Side-chain swaps in an antibody Fv against a DUF2267 protein

Target, a DUF2267 domain-containing protein from Siculibacillus lacustris: MTLPRDYVRAFQDFEQFLGDLKDSTLLATHNVAYAETRAVLHVFRRRLTAEQGLAFATVLPPLLRALFVEDWPIGAPVARFGDPDDLAAEVAAEREPHNVAPSSAIADVAATLRRHVDRVALDQVLAALPDGARAYWRA

Starting Fv: VH: QVQLVQSGAELKKPGSSVKVSCKASGYIITNHITNWVKQAPGQGLEWIGRIFALKDKIHYNQDFKDKATLTVDKSTNTAYMELSSLRSEDTAVYYCARDLLPDLHDWGQGTLVTVSS VL: DIQMTQSPSTLSASVGDRVTITCKASENIDNYLSWYQQKPGKAPKLLIYGASNLETGVPSRFSGSGSGTDFTLTISSLQPDDFATYYCGQSKSVLRTFGQGTKVEVK

Predicted structure:
Amino acid sequence: MTLPRDYVRAFQDFEQFLGDLKDSTLLATHNVAYAETRAVLHVFRRRLTAEQGLAFATVLPPLLRALFVEDWPIGAPVARFGDPDDLAAEVAAEREPHNVAPSSAIADVAATLRRHVDRVALDQVLAALPDGARAYWRA
Amino acid sequence: QVQLVQSGAELKKPGSSVKVSCKASGYIITNHITNWVKQAPGQGLEWIGRIFALKDKIHYNQDFKDKATLTVDKSTNTAYMELSSLRSEDTAVYYCARDLLPDLHDWGQGTLVTVSS
Amino acid sequence: DIQMTQSPSTLSASVGDRVTITCKASENIDNYLSWYQQKPGKAPKLLIYGASNLETGVPSRFSGSGSGTDFTLTISSLQPDDFATYYCGQSKSVLRTFGQGTKVEVK
């Protein structure tokens, strides 16, 4: 049985993203890179309304988009961005009990994302989001 | 269950130092920001500083930068605050608190430090 | 430093009263304001975060409002468990600051 072409491509793109993140930051496995990516995406989405989140999701590759929206508690209060160290601590807490988040997790995922999306489209979407969104994804 | 347990009350003489401990359970202290707060008798809350061991970042209230030293021991999952050159105005209850969404939610029970001649 | 000024410093009230406490910031802190309750001999307890969001387990008689520099904590119908000292605290800056506190005591 042959999978639809779009599904095969989406998986390949996702694997390339995780491989790039893993190899460029010396993470041990794709599973660690996956968990780190999920944490960084979910901490970011907490600062967005559902409408803003959908706007951001349009620039993501398909499986990153699926990961971004996974288990979203729509209607929860929108969080502030705050200080970069607050955001880094929140990402690290998201990874508990695994305790494998490096202190550079946000910057590492941001740099990898910019290599795997249309950077002009990303910057345009970020400009329409709350203050702090552009800084979050700055590599 | 998340819990912060602080060391017991201290009675100290002027000019000495004290090291207050704050042991975390239910989470990994290096992955979180720990704040320290002073409350003098009958007074309000005064922020001392915070430590984020994962990034080796410490911020102090200017009023405490020559008084307090914040550290974390990863092996014991414990944050510490050392107060130096103790004076009577350092008599207070000292709290540790975890900084996580939504804010300072998890607090230690407090440690009374009494400085008397 | 961002200064936080609470009023009143002390408030006498009876069970069932509507209680209002105000907090003013010396500069814009958006909605980065929390309210804490403290009872004698106990650590502060987070009631409200982000100016208006109730923390889990906090009774609905508590509410918060405001943004920018002017904030209000309201207890719609004071209960015996609500006699305590209340603090506002800002987290817009890394250098956290608190209001001086408002003691709500029995009339």
């Amino acid at each position: 049985m042959t999978l639809p072409r779009d599904y095969v491509r989406a998986f390949q793109d996702f694997e390339q993203f995780l491989g790039d993140l893993k190899d460029s930051t010396l993470l041990a496995t794709h599973n660690v890179a996956y968990a780190e990516t999920r944490a960084v995406l979910h901490v970011f989405r907490r600062r967005l309304t559902a409408e803003q989140g959908l706007a951001f999701a349009t620039v993501l590759p398909p499986l990153l988009r699926a990961l971004f929206v996974e288990d979203w508690p729509i209607g929860a209060p929108v969080a502030r961005f705050g200080d970069p160290d607050d955001l880094a601590a929140e990402v690290a807490a998201e990874r508990e009990p695994h305790n494998v988040a490096p202190s550079s997790a946000i910057a590492d995922v941001a740099a990898t994302l910019r290599r795997h999306v249309d950077r002009v489209a990303l910057d345009q979407v970020l400009a329409a989001l709350p203050d702090g969104a552009r800084a979050y994804w700055r590599a | 269950q998340v819990q912060l347990v602080q060391s017991g009350a201290e009675l100290k003489k002027p000019g000495s130092s004290v090291k207050v401990s704050c042991k975390a359970s239910g989470y990994i202290i290096t992955n979180h920001i720990t704040n320290w707060v002073k409350q003098a008798p009958g007074q309000g809350l005064e922020w001392i500083g915070r430590i984020f061991a994962l990034k080796d970042k410490i911020h102090y209230n200017q009023d405490f930068k020559d008084k307090a030293t914040l550290t974390v021991d990863k092996s014991t999952n414990t944050a510490y605050m050392e107060l130096s050159s103790l004076r009577s105005e350092d008599t207070a209850v000292y709290y540790c608190a975890r900084d996580l969404l939504p804010d300072l939610h998890d607090w230690g029970q407090g440690t009374l430090v009494t400085v008397s001649s | 430093d961002i200064q936080m000024t609470q009023s009143p410093s002390t408030l006498s009230a009876s069970v069932g009263d509507r209680v209002t406490i105000t907090c003013k910031a010396s500069e814009n802190i958006d909605n980065y304001l929390s309210w804490y309750q403290q009872k004698p001999g106990k650590a502060p307890k987070l009631l409200i975060y982000g100016a208006s969001n109730l923390e889990t387990g906090v009774p609905s008689r508590f509410s918060g409002s405001g943004s920018g520099t002017d904030f209000t904590l309201t207890i719609s119908s004071l209960q015996p468990d609500d006699f305590a000292t209340y603090y506002c605290g800002q987290s817009k800056s890394v250098l956290r600051t608190f209001g001086q506190g408002t003691k709500v005591e029995v009339k």

Binder residues carry VH or VL and are numbered sequentially along each chain; residues without a prefix are the target's. The site centered on a helix bearing D85, D86, A88, A89, E90, A92 and A93, flanked by loop residues including P77, R80, D83, E96 and S103. VH CDR-H1 and CDR-H2 lay against the helix, while VL met the loop before it. All structures and outcomes here were computed from models of the interface, and none was measured. Each candidate was compared with the parent, the best design up to that point.

The first candidate carried VH P102->I in CDR-H3, where the proline made no steady target contact. It was a far poorer predicted binder, and the model could not place it reliably. No lost contact explained this, though isoleucine, which branches close to the backbone, may have disturbed the loop.

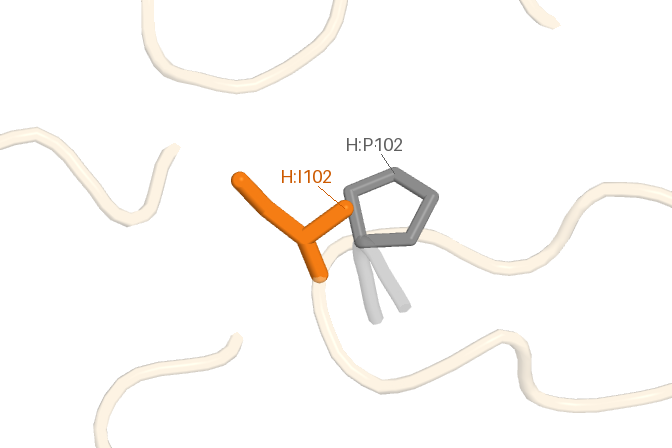
VH P102->I, with no target residue near enough to draw; close-ups show old side chains in gray, new ones in orange and target residues in blue. In every panel, a dashed line is a polar contact in that particular model; the text counts only contacts that most of the models share.

VH K57->A changed a CDR-H2 lysine that formed a salt bridge with D85. The swap was predicted to be very harmful, leaving no dependable pose. Alanine has neither the reach nor the charge to pair with D85, which probably mattered.

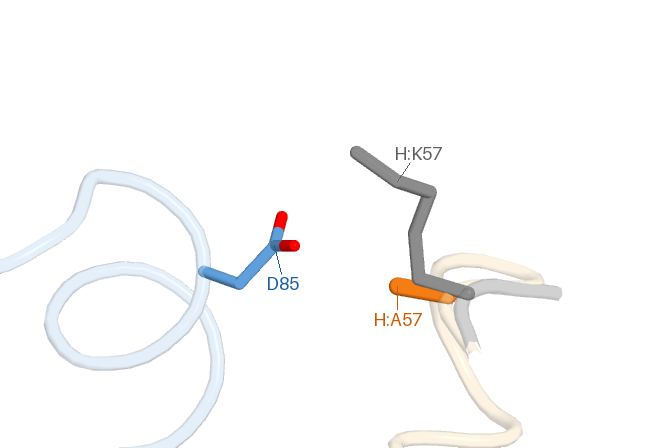
VH K57->A beside D85, laid onto the parent's pose.

VH R50->H replaced a CDR-H2 arginine that bridged both D83 and D86. By the model, this candidate was much less likely to bind, and its position on the target was uncertain. Histidine is shorter and mostly neutral, so it presumably could not serve the two carboxylates.

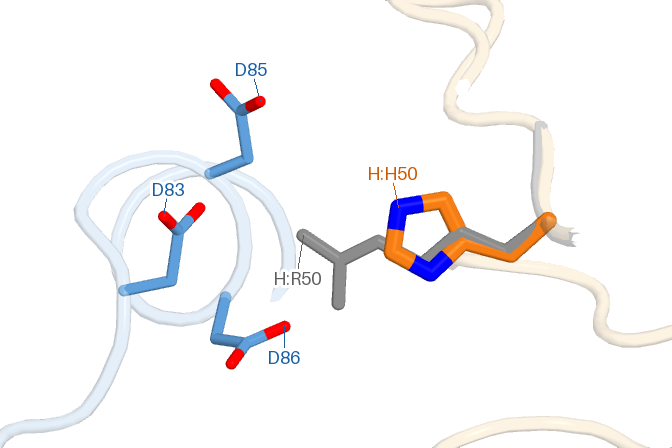
VH R50->H near D83, D85 and D86, laid onto the parent's pose.

VH K55->R altered the other CDR-H2 lysine, which paired with D85 and rested against S103. Predicted affinity was higher, and the candidate became the parent. Arginine kept the salt bridge, packed against A88 and hydrogen-bonded to the S103 backbone. Its broad guanidinium group likely let it engage several partners at once.

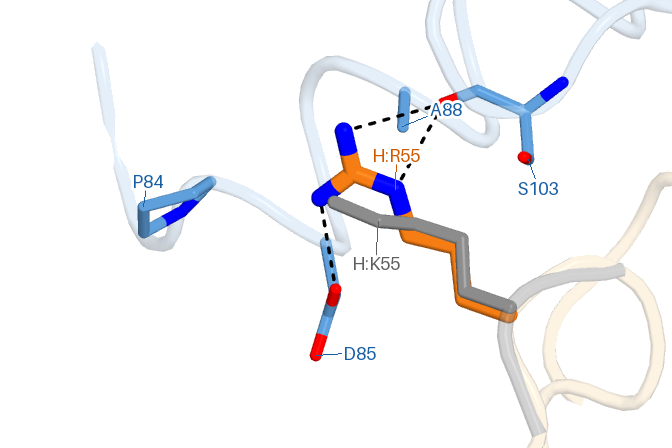
VH K55->R with P84, D85, A88 and S103.

The next candidate combined VH N31->W and VH H32->W in CDR-H1 with VH L101->H in CDR-H3. The old residues touched A92, A93 and E90, respectively. It was far inferior by the score, with no trustworthy pose. Two tryptophans may have been too bulky against the helix, but no single swap could be blamed.

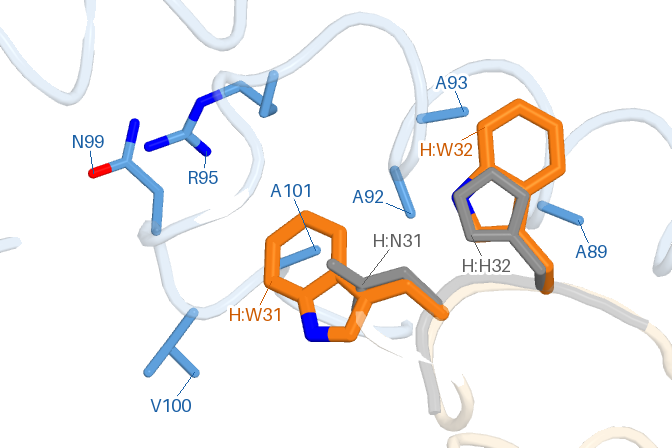
VH N31->W and VH H32->W near A89, A92, A93 and N99, laid onto the parent's pose.

VH P102->L returned to the CDR-H3 proline that lacked a steady contact. This swap was predicted to be helpful and was carried forward. Leucine packed against R80, G82 and D86, and its neighbors joined in: VH L101 made a backbone hydrogen bond to R80, and VH D103 formed a salt bridge with it. VH R55 also gained packing on S103. Since isoleucine had fared so badly, shape seemed to count for more than hydrophobicity, with leucine branching farther from the backbone.

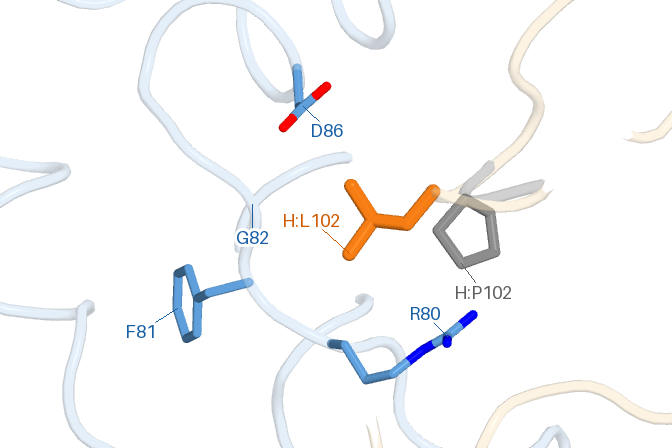
VH P102->L with R80, F81, G82 and D86.

VH R50->K, VH D99->Y and VL Y32->R came together. VH R50 bridged D83 and D86, and VH D99 in CDR-H3 sat close to the like-charged D86. VL Y32 in CDR-L1 lay against R80 and F81 and hydrogen-bonded to the F81 backbone. Predicted affinity was much lower, and no convincing pose emerged. A shorter side chain at the acidic pair or a positive charge beside R80 could have contributed, but the effects were inseparable.

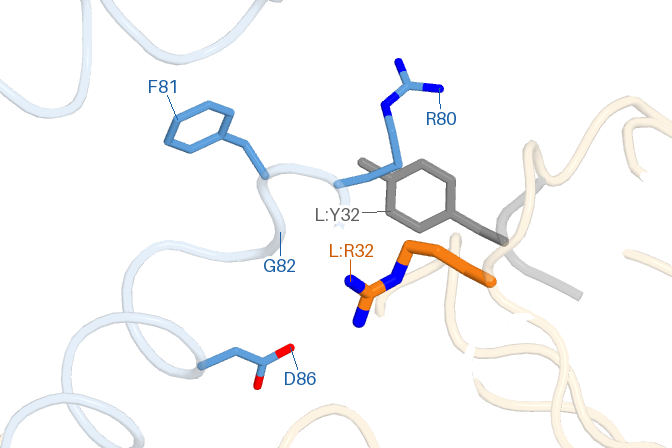
VL Y32->R with R80, F81, G82 and D86.

VH R55->Y exchanged the arginine that by then paired with D85, packed on A88 and S103, and hydrogen-bonded to the backbones of P84 and S103. The result was a far poorer predicted binder that the model could not dock with confidence. Both lysine and arginine had been accommodated here, suggesting that D85 needed a flexible, positive partner.

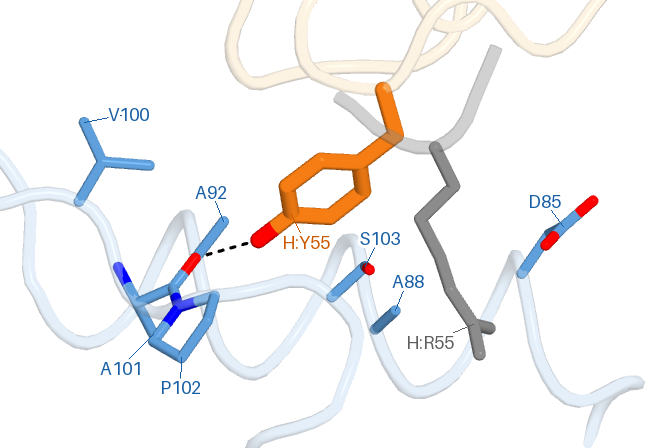
VH R55->Y near D85, A88 and S103.

VH L101->P replaced the leucine that touched E90 and bonded through its backbone to R80. This was predicted to be harmful. Proline still met E90, but the hydrogen bond disappeared, as did all three contacts of VH L102. The ring may have shifted CDR-H3 in this parent.

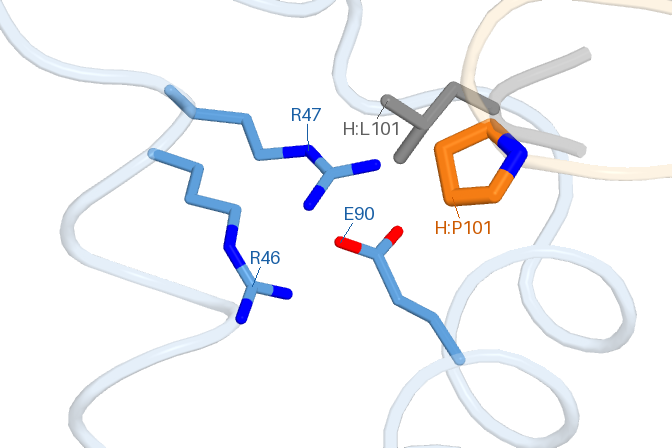
VH L101->P with R46, R47 and E90.

VH L101->P was then combined with VH D99->T and VL S93->E. VH L101 contacted R80 and E90, VH D99 lay near D86, and VL S93 in CDR-L3 had no steady partner. The candidate was superior by the score, and all three swaps entered the parent. VH T99 only grazed D86, VH P101 lightly brushed R47, D86 and E90, and VL E93 made no steady contact. VH I33 gained packing on D85, and VH L102 held its contacts. Relief of repulsion with D86 was a plausible reason, although the threonine was never tested alone. The proline's effect evidently depended on the accompanying swaps.

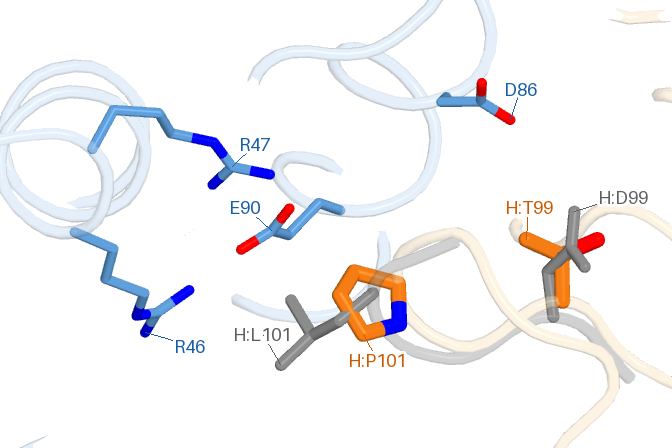
VH L101->P and VH D99->T with R46, R47, D86 and E90.

VH H105->V changed a CDR-H3 residue with no lasting target contact. Predicted affinity was lower. Valine made no steady contact either. VH P101 gained packing on E90 and VL Y49 on P77, but VL N31 lost R80 and VL Y32 lost its hold on F81. The histidine may have helped indirectly to position VL.

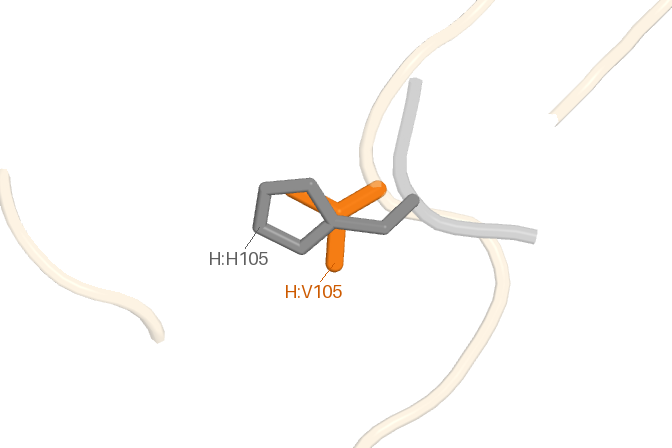
VH H105->V, with no target residue near enough to draw.

VH R50->K was next tried alone, at the arginine spanning D83 and D86. The model made this candidate less likely to bind. Lysine bridged only D83, while VH K57 lost its salt bridge to D85, VL Y32 its packing on F81 and VL V94 its contact with D83. Arginine's wider charged group seemed better able than lysine or histidine to hold both aspartates.

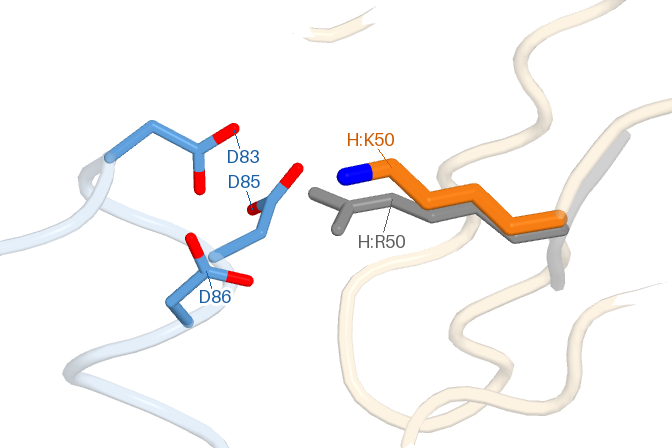
VH R50->K with D83, D85 and D86.

Another candidate joined VH L102->V, VL Y32->R and the framework swap VL Y49->P. VH L102 packed on R80, G82 and D86, VL Y32 engaged R80 and F81, and VL Y49 just reached P77 and R80. It was a poorer predicted binder. The valine touched only D86, the arginine kept only the hydrogen bond to the F81 backbone, and the proline skimmed R80. VH I33 also lost D86, and VL V94 lost D83. Thinner packing along the R80 loop was a likely cause, though no swap was isolated.

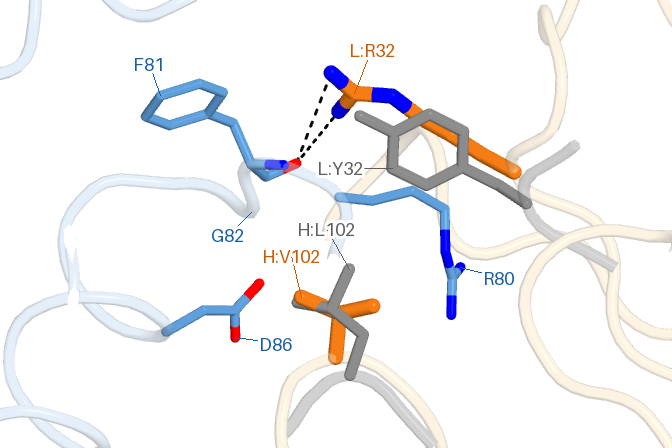
VH L102->V and VL Y32->R with R80, F81, G82 and D86.

VH H32->Y and VH P101->R were tested with VL N53->I in CDR-L2. VH H32 touched A93 and hydrogen-bonded to E96, VH P101 lay loosely by R47, D86 and E90, and VL N53 rested on P77. The candidate was far inferior by the score. Yet tyrosine kept the histidine's contacts and added packing on E96, arginine made a backbone hydrogen bond to R80, and isoleucine stayed on P77. VH N31 lost its hydrogen bond to E96, but the contacts hardly explained so large a drop.

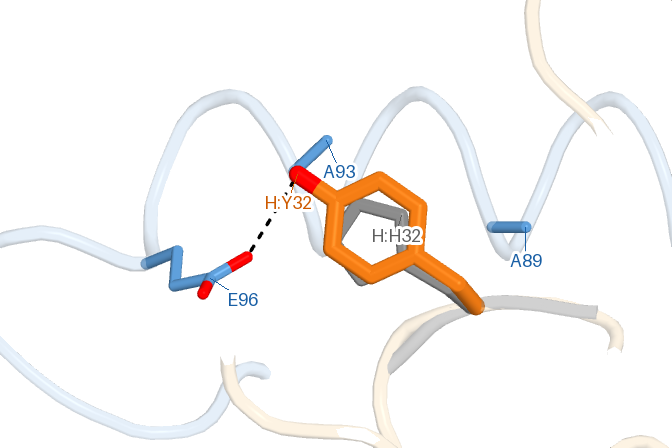
VH H32->Y with A89, A93 and E96.

VL L95->T changed a CDR-L3 leucine with no steady target contact. The swap was predicted to be harmless, with about the same standing as the parent, and was not kept. Threonine also stayed clear of the target. Neighboring VL R96 gained a salt bridge to D86, with no evident benefit.

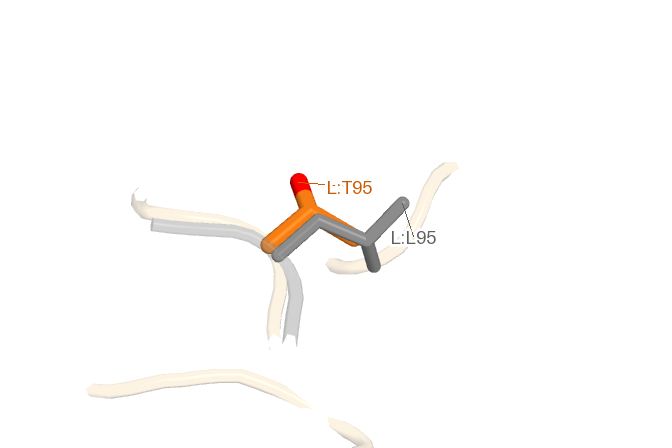
VL L95->T, with no target residue near enough to draw.

The best design carried VH K55->R, VH D99->T, VH L101->P, VH P102->L and VL S93->E. It was a far better predicted binder than the start, with a confidently modelled interface.

Final Fv: VH: QVQLVQSGAELKKPGSSVKVSCKASGYIITNHITNWVKQAPGQGLEWIGRIFALRDKIHYNQDFKDKATLTVDKSTNTAYMELSSLRSEDTAVYYCARTLPLDLHDWGQGTLVTVSS VL: DIQMTQSPSTLSASVGDRVTITCKASENIDNYLSWYQQKPGKAPKLLIYGASNLETGVPSRFSGSGSGTDFTLTISSLQPDDFATYYCGQSKEVLRTFGQGTKVEVK

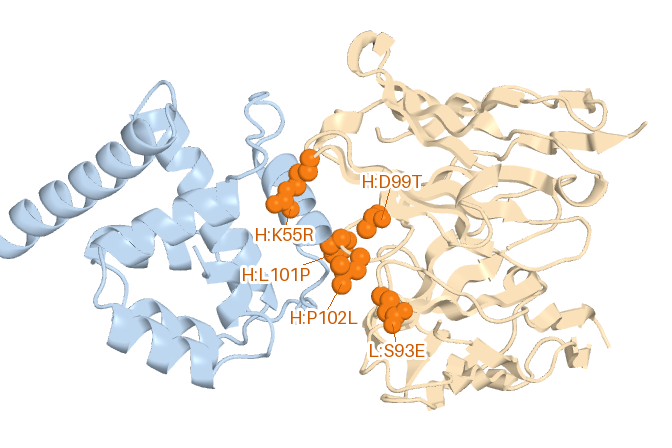
The final complex, with the target in pale blue, the binder in pale orange and side chains that differ from the start as orange spheres.

Overall, the predictions favored long, positive side chains against the target's acidic cluster: arginine at VH 50 for D83 and D86, and arginine at VH 55 with lysine at VH 57 for D85. Along R80 to G82, they favored leucine at VH 102, accompanied by VH D103 and VL Y32. VH I33 and VH F52 covered the helix around A89, and VH N31 and VH H32 hydrogen-bonded to E96, though none of these four was tested alone. Neutral threonine at VH 99 and proline at VH 101 were favored only within a combination. The predictions argued against shortening or neutralizing the CDR-H2 cations, against beta-branched residues at VH 102 and valine at VH 105, and, less certainly, against bulkier aromatics at VH 31 and VH 32.